# Fitting an antibody to a Legionellaceae acyl-CoA thioesterase

The site on this Legionellaceae acyl-CoA thioesterase posed a problem of mixed chemistry. Its strands and neighbouring loops placed acidic and basic side chains beside hydrophobic ones and exposed backbone. An antibody covering such a surface has to pack against the nonpolar parts while offering partners to the polar groups it removes from water.

Target sequence: MLVNKFLATESAATFRVYVEDTDLMGIVYHSNYLYFFERARTEMFRNAGLSLTMMAKHGTHFAIHEVQLKYHAPARLDDLLTIKTSCENIRASTLVFNQFIHNESGNLLCEAIVRVVCVNNELKPKRLPKEFIGGN

Starting antibody variable domains: VH: QITLKESGPTLVKPTQTLTLTCTFSGFSLTTPSIRISWIRQPPGKALEWLALIRGSGPKFNNPSLKSRLTVTKDTSKNQVVLTMTNMDPVDTATYYCARLDFETEGEYWGQGTLVTVSS VL: DIQMTQSPSSLSTSVGDRVTITCRASQGVSILLAWYQQKPGKAPKLLIYEGTKLDSGVASRFSGSGSGTDFTFTISSLQPEDVATYFCQQRLQFPYTFGQGTKLEIK

The predicted pose of the binder on its target:
Amino acid sequence: MLVNKFLATESAATFRVYVEDTDLMGIVYHSNYLYFFERARTEMFRNAGLSLTMMAKHGTHFAIHEVQLKYHAPARLDDLLTIKTSCENIRASTLVFNQFIHNESGNLLCEAIVRVVCVNNELKPKRLPKEFIGGN
Amino acid sequence: QITLKESGPTLVKPTQTLTLTCTFSGFSLTTPSIRISWIRQPPGKALEWLALIRGSGPKFNNPSLKSRLTVTKDTSKNQVVLTMTNMDPVDTATYYCARLDFETEGEYWGQGTLVTVSS
Amino acid sequence: DIQMTQSPSSLSTSVGDRVTITCRASQGVSILLAWYQQKPGKAPKLLIYEGTKLDSGVASRFSGSGSGTDFTFTISSLQPEDVATYFCQQRLQFPYTFGQGTKLEIK
Repeated sequence: MLVNKFLATESAATFRVYVEDTDLMGIVYHSNYLYFFERARTEMFRNAGLSLTMMAKHGTHFAIHEVQLKYHAPARLDDLLTIKTSCENIRASTLVFNQFIHNESGNLLCEAIVRVVCVNNELKPKRLPKEFIGGN
Repeated sequence: QITLKESGPTLVKPTQTLTLTCTFSGFSLTTPSIRISWIRQPPGKALEWLALIRGSGPKFNNPSLKSRLTVTKDTSKNQVVLTMTNMDPVDTATYYCARLDFETEGEYWGQGTLVTVSS
Repeated sequence: DIQMTQSPSSLSTSVGDRVTITCRASQGVSILLAWYQQKPGKAPKLLIYEGTKLDSGVASRFSGSGSGTDFTFTISSLQPEDVATYFCQQRLQFPYTFGQGTKLEIK
């Protein structure tokens, strides 16, 4: 199922800003950045051969513990966003993601530090599967 | 001003271990967005990415080289060290270190060092 | 691993000519593709990243286009200093793989 390269991998994903992501002024609403960051983490898993549904089948789920956001400049309707994601393991059951969003001009728009906890079907903390923990 | 420089032996015998040091200035590896990579290029051939290291979090070694690679760091000395075991003539290449930054998207390369593996 | 295939392998043309080099990825990489220039005896130099973005200080005669699997690198008017080998690189997922290179010469 899981290969050792997930936590040693860095990833990027791209998403277009649509009307549904914006407020009346055509600017991405501050909380909607969380959706872009989440999609990017999901694609990072997918690039490593993991899907959320397959991990759930094996009793592995992720719950958000903490999100820290910094807003630098607005994302606008029709922007193509590039989201760069890296991951580290700070504890046996906890992942920390560092994420950065740039627009097509290369401007940094938003960044996040996202702490997630690996949980079982009863939403209790569990150890990350050994296949998840890798690198040197 | 950002600089990187590779140093170490230029001639290694087969089966020996190669140790290369990347010494850098003008930035700190403790900055979360910064990565240092090792890349090599055999004469006349394509570039091959070897390893990536960050100030914190996991490192990554190219799986094609498996346990032959070790990358370590000394942030107080502004150094990253590549160790590669069981050298073979096919490992003859120019070895580069490079800095990438997720935040500014800037990229800087050292000048490279040619390592020849022969008896 | 995502394989990158460049075309042509070599190219010889005249100063002032338009140069086009293509790169194909074995799977979709979105816009996450870079182009490098390497002169003999020198380290690679990044020219273009994320398909179309020029790196700082790179001349405007260099451009990139494409997304998904098919990418194009263009020099609008070849200059003598552009003699080099050019490489593409995908940056979607690790390991970040390079194309085999295109050697550019002037007749």

Every structure and binding outcome here came from prediction, and none was measured. Residues are numbered sequentially along each chain, without an antibody numbering scheme.

In the starting model, heavy-chain Arg35 and Arg54 formed salt bridges with target Glu10, while heavy-chain Glu105 and light-chain Glu50 paired with target Lys84. Heavy-chain Phe102 lay against both of those target residues and target Phe100. Each variant was built on and compared with the best design so far, called the baseline.

## Heavy-chain serine 33 to glutamine

The variant changing heavy-chain serine 33 to glutamine showed reduced predicted binding. In the first heavy-chain binding loop, serine had rested against target Phe100. With glutamine, the complex could not be modelled confidently, perhaps because the longer side chain lacked room beside the ring. Serine was retained.

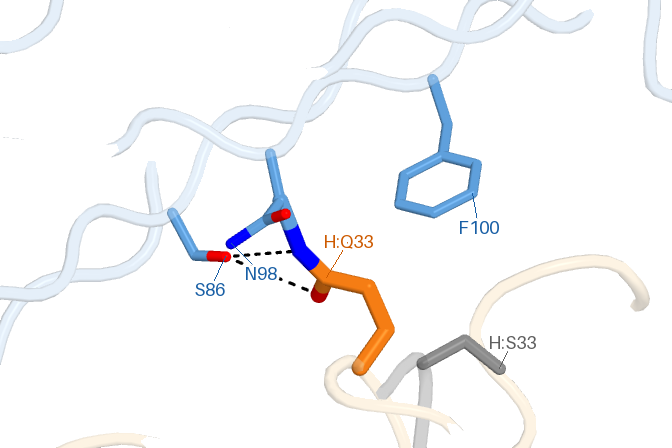
Heavy-chain serine 33 (gray) to glutamine (orange), with target Ser86, Asn98 and Phe100 in blue. Each close-up shows one of several predicted models, with close polar atoms joined by dashes; the description keeps to bonds found in a majority of the models.

## Heavy-chain proline 58 to glutamine

Changing heavy-chain proline 58 to glutamine was predicted to favour the interaction greatly. Both residues, in the second heavy-chain loop, packed against target Glu88, so the differences lay elsewhere. Heavy-chain Phe102 gained a backbone hydrogen bond to target Lys84, light-chain Leu32 reached target Ser11, and light-chain Ile31 moved from target Thr14 to Ala12. Heavy-chain Arg54 and Lys59 lost contacts with target Ser86 and Asn136, respectively.

Proline restricts the backbone, and its removal may have let the antibody settle differently. This variant became the baseline.

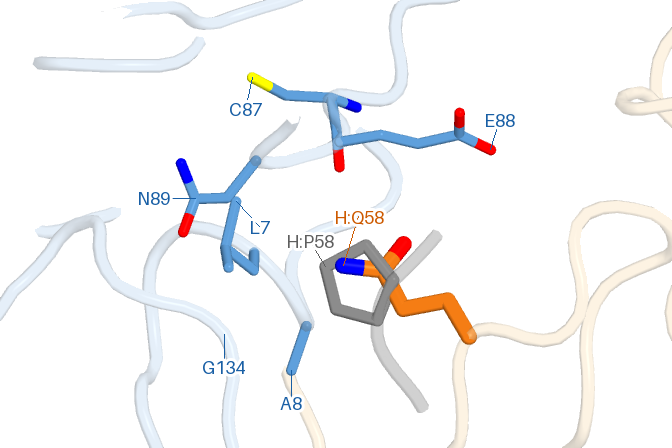
Heavy-chain proline 58 to glutamine, with target residues including Cys87, Glu88 and Asn89.

## Heavy-chain arginine 35 to leucine; light-chain leucine 32 to asparagine, arginine 91 to glycine and glutamine 93 to tyrosine

With these four changes, computed binding came out far weaker than for the baseline. Heavy-chain Arg35 had formed a salt bridge with target Glu10, which light-chain Arg91 only grazed. Light-chain Leu32 had covered target Ser11 and Ala12, and light-chain Gln93 had met target Lys5.

No reliable arrangement emerged for the variant. Removing two positive charges near a carboxylate was a plausible cause, though no single change could be blamed. All four were dropped.

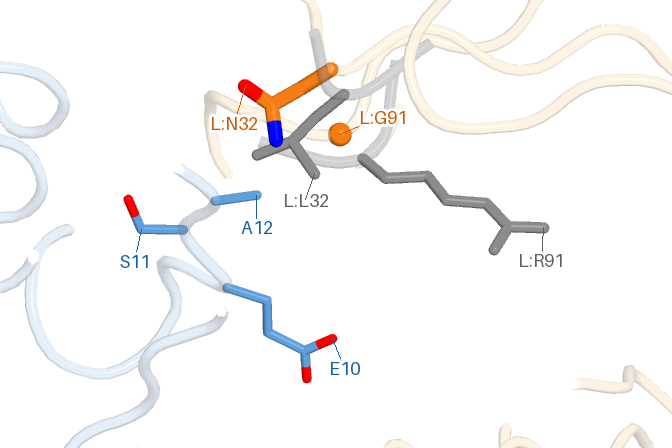
Light-chain leucine 32 to asparagine and arginine 91 to glycine, overlaid on the baseline pose with target Glu10, Ser11 and Ala12.

## Light-chain leucine 92 to glutamine

The variant changing light-chain leucine 92 to glutamine showed essentially unchanged predicted binding. This third-loop position lost its packing against target Thr9 and Asn47 but kept a backbone-to-backbone hydrogen bond with target Glu10. Such a bond needs no particular side chain, which may explain the tolerance. Leucine stayed.

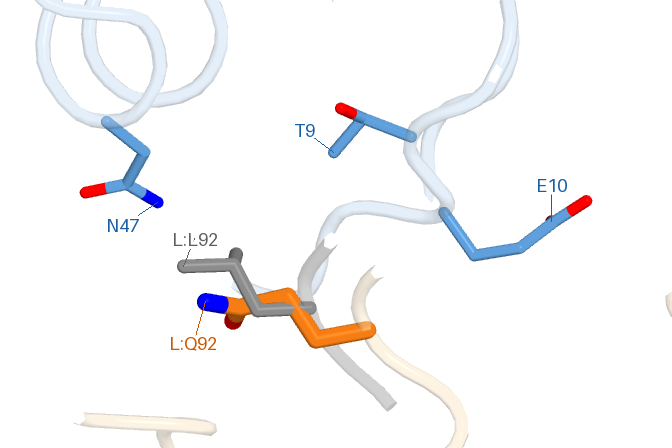
Light-chain leucine 92 to glutamine, beside target Thr9, Glu10 and Asn47.

## Heavy-chain arginine 54 to glycine

Changing heavy-chain arginine 54 to glycine strongly disfavoured the modelled interaction. From the second heavy-chain loop, arginine had paired with target Glu10 and donated hydrogen bonds to the backbone of target Leu7 and Cys87. Glycine has no side chain for either job and also loosens a loop, which probably explained why no dependable binding position was found. Arginine was kept.

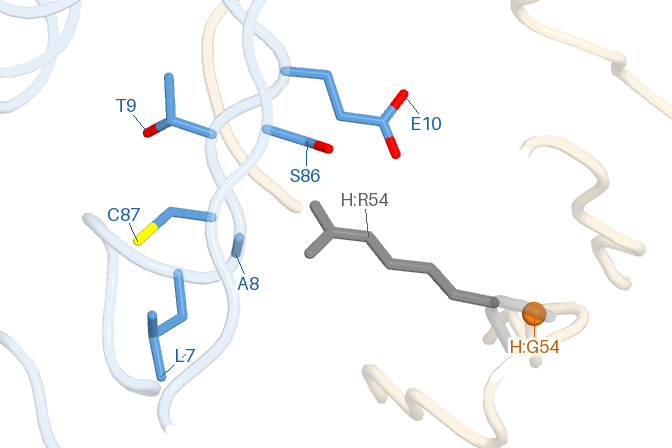
Heavy-chain arginine 54 to glycine, overlaid on the baseline pose with target residues including Leu7, Glu10 and Cys87.

## Heavy-chain glutamate 103 to aspartate

With heavy-chain glutamate 103 changed to aspartate, predicted binding came out about equal to the baseline. The shorter residue, in the third heavy-chain loop, no longer packed against target Phe100 and Leu108, and neighbouring heavy-chain Phe102 lost its backbone bond to target Lys84. Aspartate still made a backbone hydrogen bond to target His102 and still sat near the like charge of target Glu111. The lost contacts apparently mattered little, and the baseline stood.

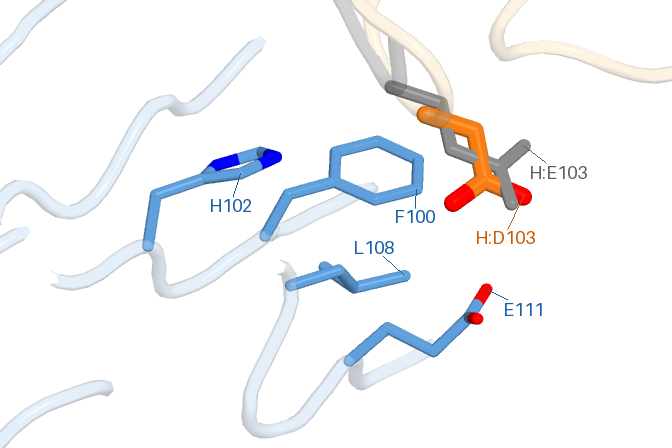
Heavy-chain glutamate 103 to aspartate, with target Phe100, His102, Leu108 and Glu111.

## Heavy-chain arginine 35 to tyrosine; light-chain leucine 32 to alanine, lysine 53 to leucine and arginine 91 to methionine

This variant showed sharply reduced predicted binding and gave no trustworthy complex. It removed the heavy-chain Arg35 charge that had paired with target Glu10 and shortened light-chain Leu32, which had lain over target Ser11 and Ala12. Light-chain Lys53 and Arg91 had made only marginal contact.

Both arginines near target Glu10 had again been replaced, suggesting a need for positive charge there, although light-chain Leu32 had also changed both times. Nothing was carried forward.

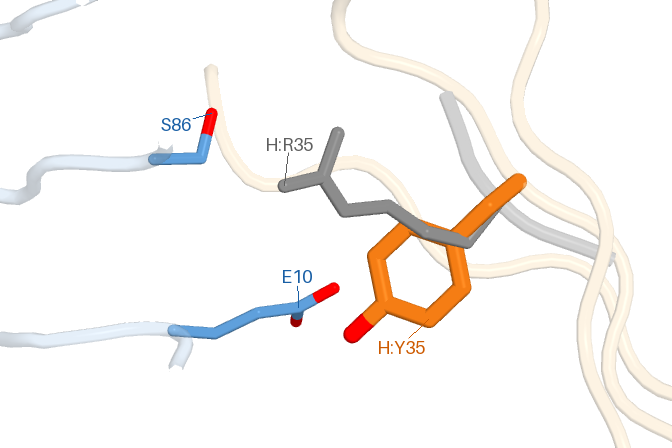
Heavy-chain arginine 35 to tyrosine, overlaid on the baseline pose with target Glu10 and Ser86.

## Heavy-chain glutamate 105 to aspartate

Changing heavy-chain glutamate 105 to aspartate left the predicted interaction largely unaffected. This third-loop residue kept its salt bridge with target Lys84 but, one carbon shorter, stopped packing against target Lys84 and His102. That packing seemed dispensable, but the change offered no advantage and was not adopted.

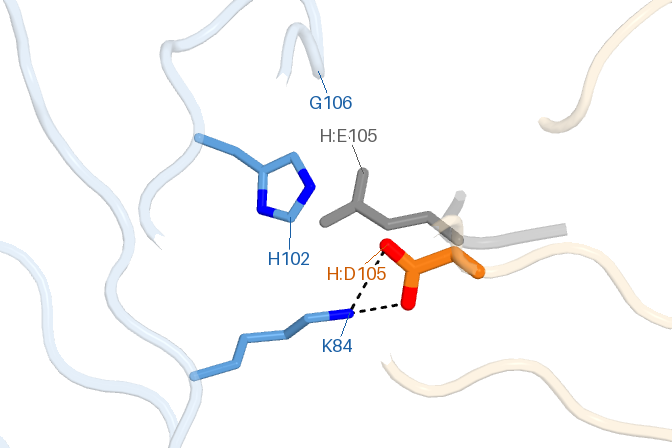
Heavy-chain glutamate 105 to aspartate, with target Lys84, His102 and Gly106.

## Light-chain lysine 53 to histidine

With light-chain lysine 53 changed to histidine, computed binding came out weaker than for the baseline. In the second light-chain loop, lysine had brushed target Thr82 and Asn103, and histidine made similarly faint contact with target Glu104.

Packing was lost between heavy-chain Glu105 and target His102, and between light-chain Gln93 and target Lys5. The preceding variant had lost both without penalty, however, so the contacts did not explain this result. Lysine remained.

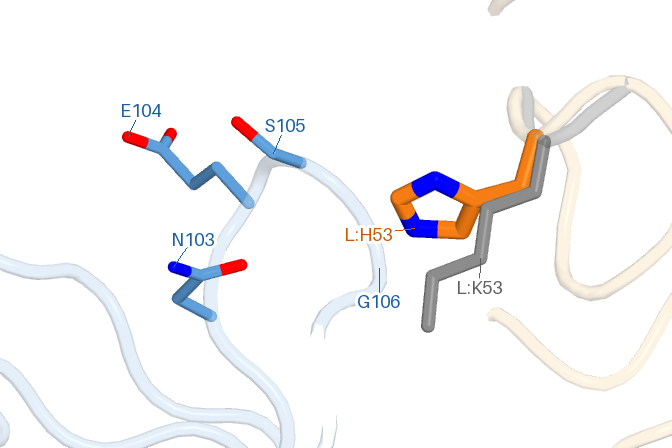
Light-chain lysine 53 to histidine, with the baseline overlaid on the variant's pose beside target Asn103, Glu104, Ser105 and Gly106.

## Heavy-chain glutamate 103 to valine

The variant changing heavy-chain glutamate 103 to valine showed about the same predicted binding. Valine preserved the packing against target Phe100 and Leu108 and the backbone bond to target His102. It also removed the negative charge near target Glu111, and the lack of benefit suggested that this repulsion had cost little. Glutamate was retained.

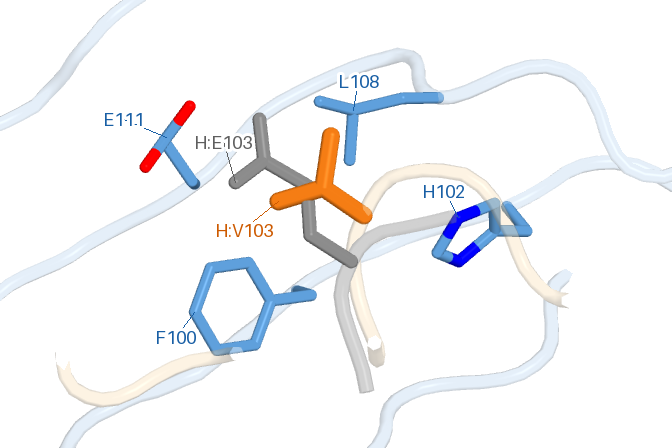
Heavy-chain glutamate 103 to valine, with target Phe100, His102, Leu108 and Glu111.

## Heavy-chain glutamate 103 to serine

Changing heavy-chain glutamate 103 to serine had little effect on the modelled interaction. Serine touched target Phe100 but not Leu108, and the backbone bond to target His102 persisted. Acidic, hydrophobic and small polar residues had now performed alike, implying that this position contributed mainly through its backbone. The baseline was unchanged.

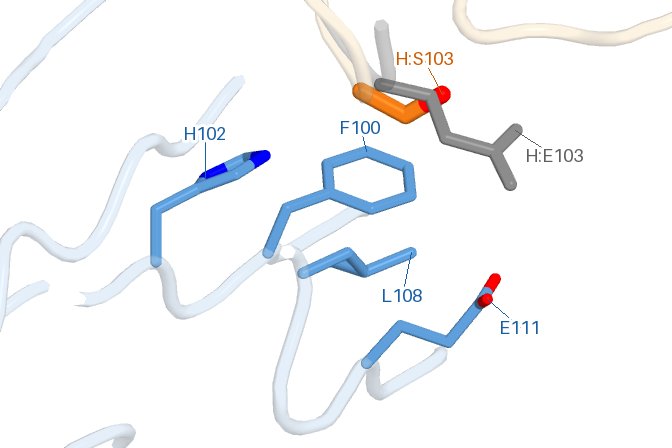
Heavy-chain glutamate 103 to serine, with target Phe100, His102, Leu108 and Glu111.

## Light-chain leucine 32 to phenylalanine

With light-chain leucine 32 changed to phenylalanine, predicted binding came out stronger than for the baseline. In the first light-chain loop, the ring kept leucine's contacts with target Ser11 and Ala12 and extended to Glu10. Its broad, flat face probably covered this stretch more fully. Elsewhere, heavy-chain Arg54 gained packing against target Glu88, while heavy-chain Glu105 lost it against target His102. The variant became the baseline.

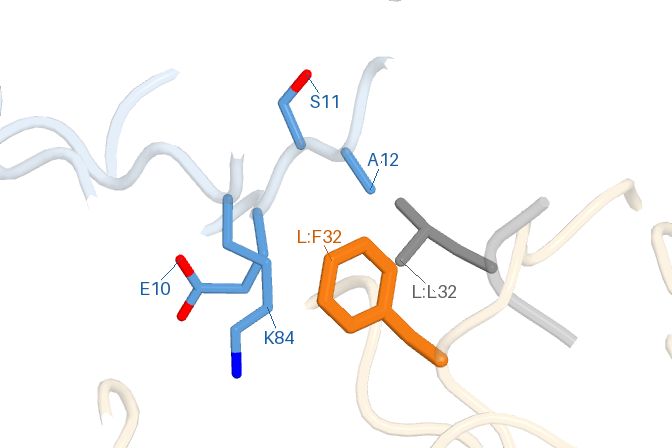
Light-chain leucine 32 to phenylalanine, with target Glu10, Ser11, Ala12 and Lys84.

## Heavy-chain arginine 54 to asparagine, glutamine 58 to leucine and phenylalanine 102 to tryptophan; light-chain phenylalanine 32 to serine

This variant showed greatly reduced computed binding, and its placement on the target was uncertain. Heavy-chain Arg54 had engaged target Glu10, Cys87 and Glu88, with heavy-chain Gln58 also against Glu88. Heavy-chain Phe102 had nestled among target Glu10, Lys84, Thr85, Ser86 and Phe100, and light-chain Phe32 had spanned target Glu10 to Ala12.

A lost charge, a crowded tryptophan or a missing light-chain ring could each have contributed, but their effects could not be separated. None of the changes was kept.

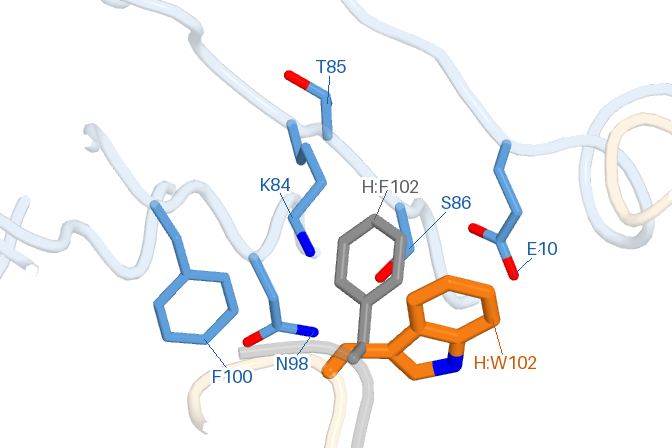
Heavy-chain phenylalanine 102 to tryptophan, overlaid on the baseline pose with target residues including Glu10, Lys84 and Phe100.

## Heavy-chain glutamate 105 to serine and glycine 106 to lysine; light-chain serine 30 to asparagine and phenylalanine 94 to valine

Together, these changes were predicted to favour the interaction. Heavy-chain Ser105 replaced the salt bridge to target Lys84 with a hydrogen bond, while heavy-chain position 106 made no consistent contact before or after. Light-chain Asn30 hydrogen-bonded to the backbone of target Ala12, which serine had scarcely reached. Light-chain Val94 kept the backbone bond to target Ala8 and added packing against it.

Heavy-chain Arg54 also gained a salt bridge with target Glu88. Heavy-chain Glu103 added hydrogen bonds to target Lys84 and His102 and no longer sat close to target Glu111. The benefit may have come from several small adjustments and could be credited only to the set. All four changes entered the baseline.

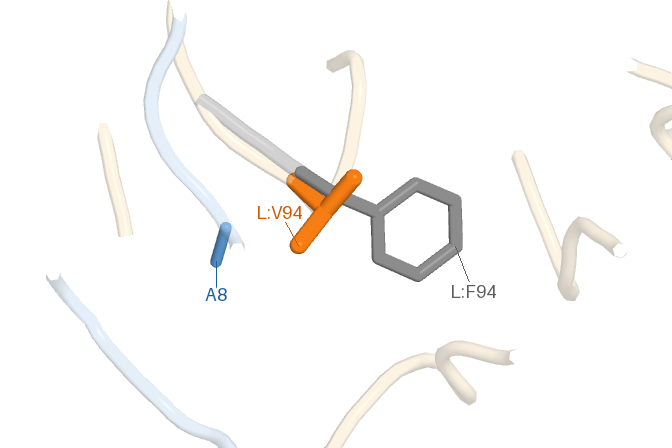
Light-chain phenylalanine 94 to valine, beside target Ala8.

## Heavy-chain glutamate 103 to asparagine

With heavy-chain glutamate 103 changed to asparagine, modelled binding came out level with the baseline. The neutral amide kept the hydrogen bonds to target Lys84 and His102 and the packing against target Phe100 and Leu108. Heavy-chain Arg54 traded its salt bridge with target Glu88 for a bond to the backbone of target Leu7. Charge again seemed unnecessary at heavy-chain position 103, but without a gain, glutamate stayed.

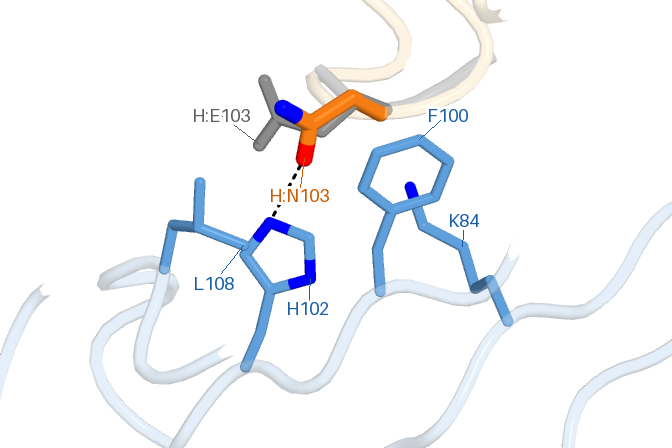
Heavy-chain glutamate 103 to asparagine, with target Lys84, Phe100, His102 and Leu108.

## The resulting design

The best design carried heavy-chain Gln58, Ser105 and Lys106 with light-chain Asn30, Phe32 and Val94. Its interface was modelled confidently, and its predicted binding was far better than that of the start.

Final sequence: VH: QITLKESGPTLVKPTQTLTLTCTFSGFSLTTPSIRISWIRQPPGKALEWLALIRGSGQKFNNPSLKSRLTVTKDTSKNQVVLTMTNMDPVDTATYYCARLDFETSKEYWGQGTLVTVSS VL: DIQMTQSPSSLSTSVGDRVTITCRASQGVNIFLAWYQQKPGKAPKLLIYEGTKLDSGVASRFSGSGSGTDFTFTISSLQPEDVATYFCQQRLQVPYTFGQGTKLEIK

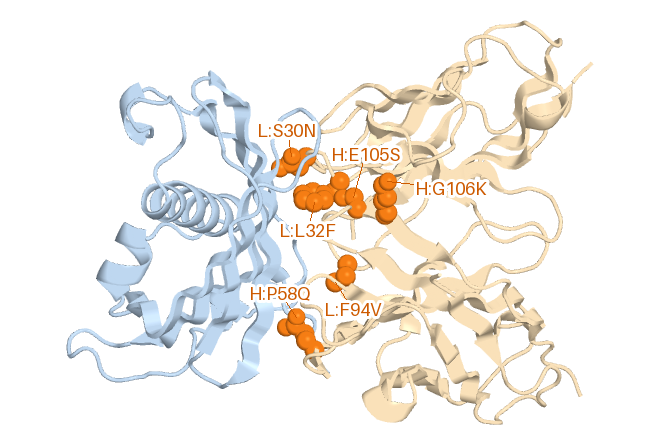
The whole final complex, with the target pale blue, the antibody pale orange and side chains that differ from the start as orange spheres.

## What this target asked of a binder

The predictions favoured positive charge facing target Glu10 and Glu88, supplied in the final model by heavy-chain Arg35 and Arg54, respectively. The evidence was firmer for Arg54, the only one of the pair changed alone. They also favoured glutamine over proline at heavy-chain position 58, and phenylalanine over leucine at light-chain position 32, across target Glu10 to Ala12. Heavy-chain Phe102 provided broad aromatic packing, though it was never varied separately. Target Lys84 was met by an acid, light-chain Glu50, and a hydrogen-bonding partner, heavy-chain Ser105.

Heavy-chain position 103 and light-chain position 92 bonded through their backbones and tolerated every replacement tried. The predictions argued against glutamine in place of the small heavy-chain Ser33, histidine in place of light-chain Lys53 and, above all, variants that stripped away the arginines facing the target's acids.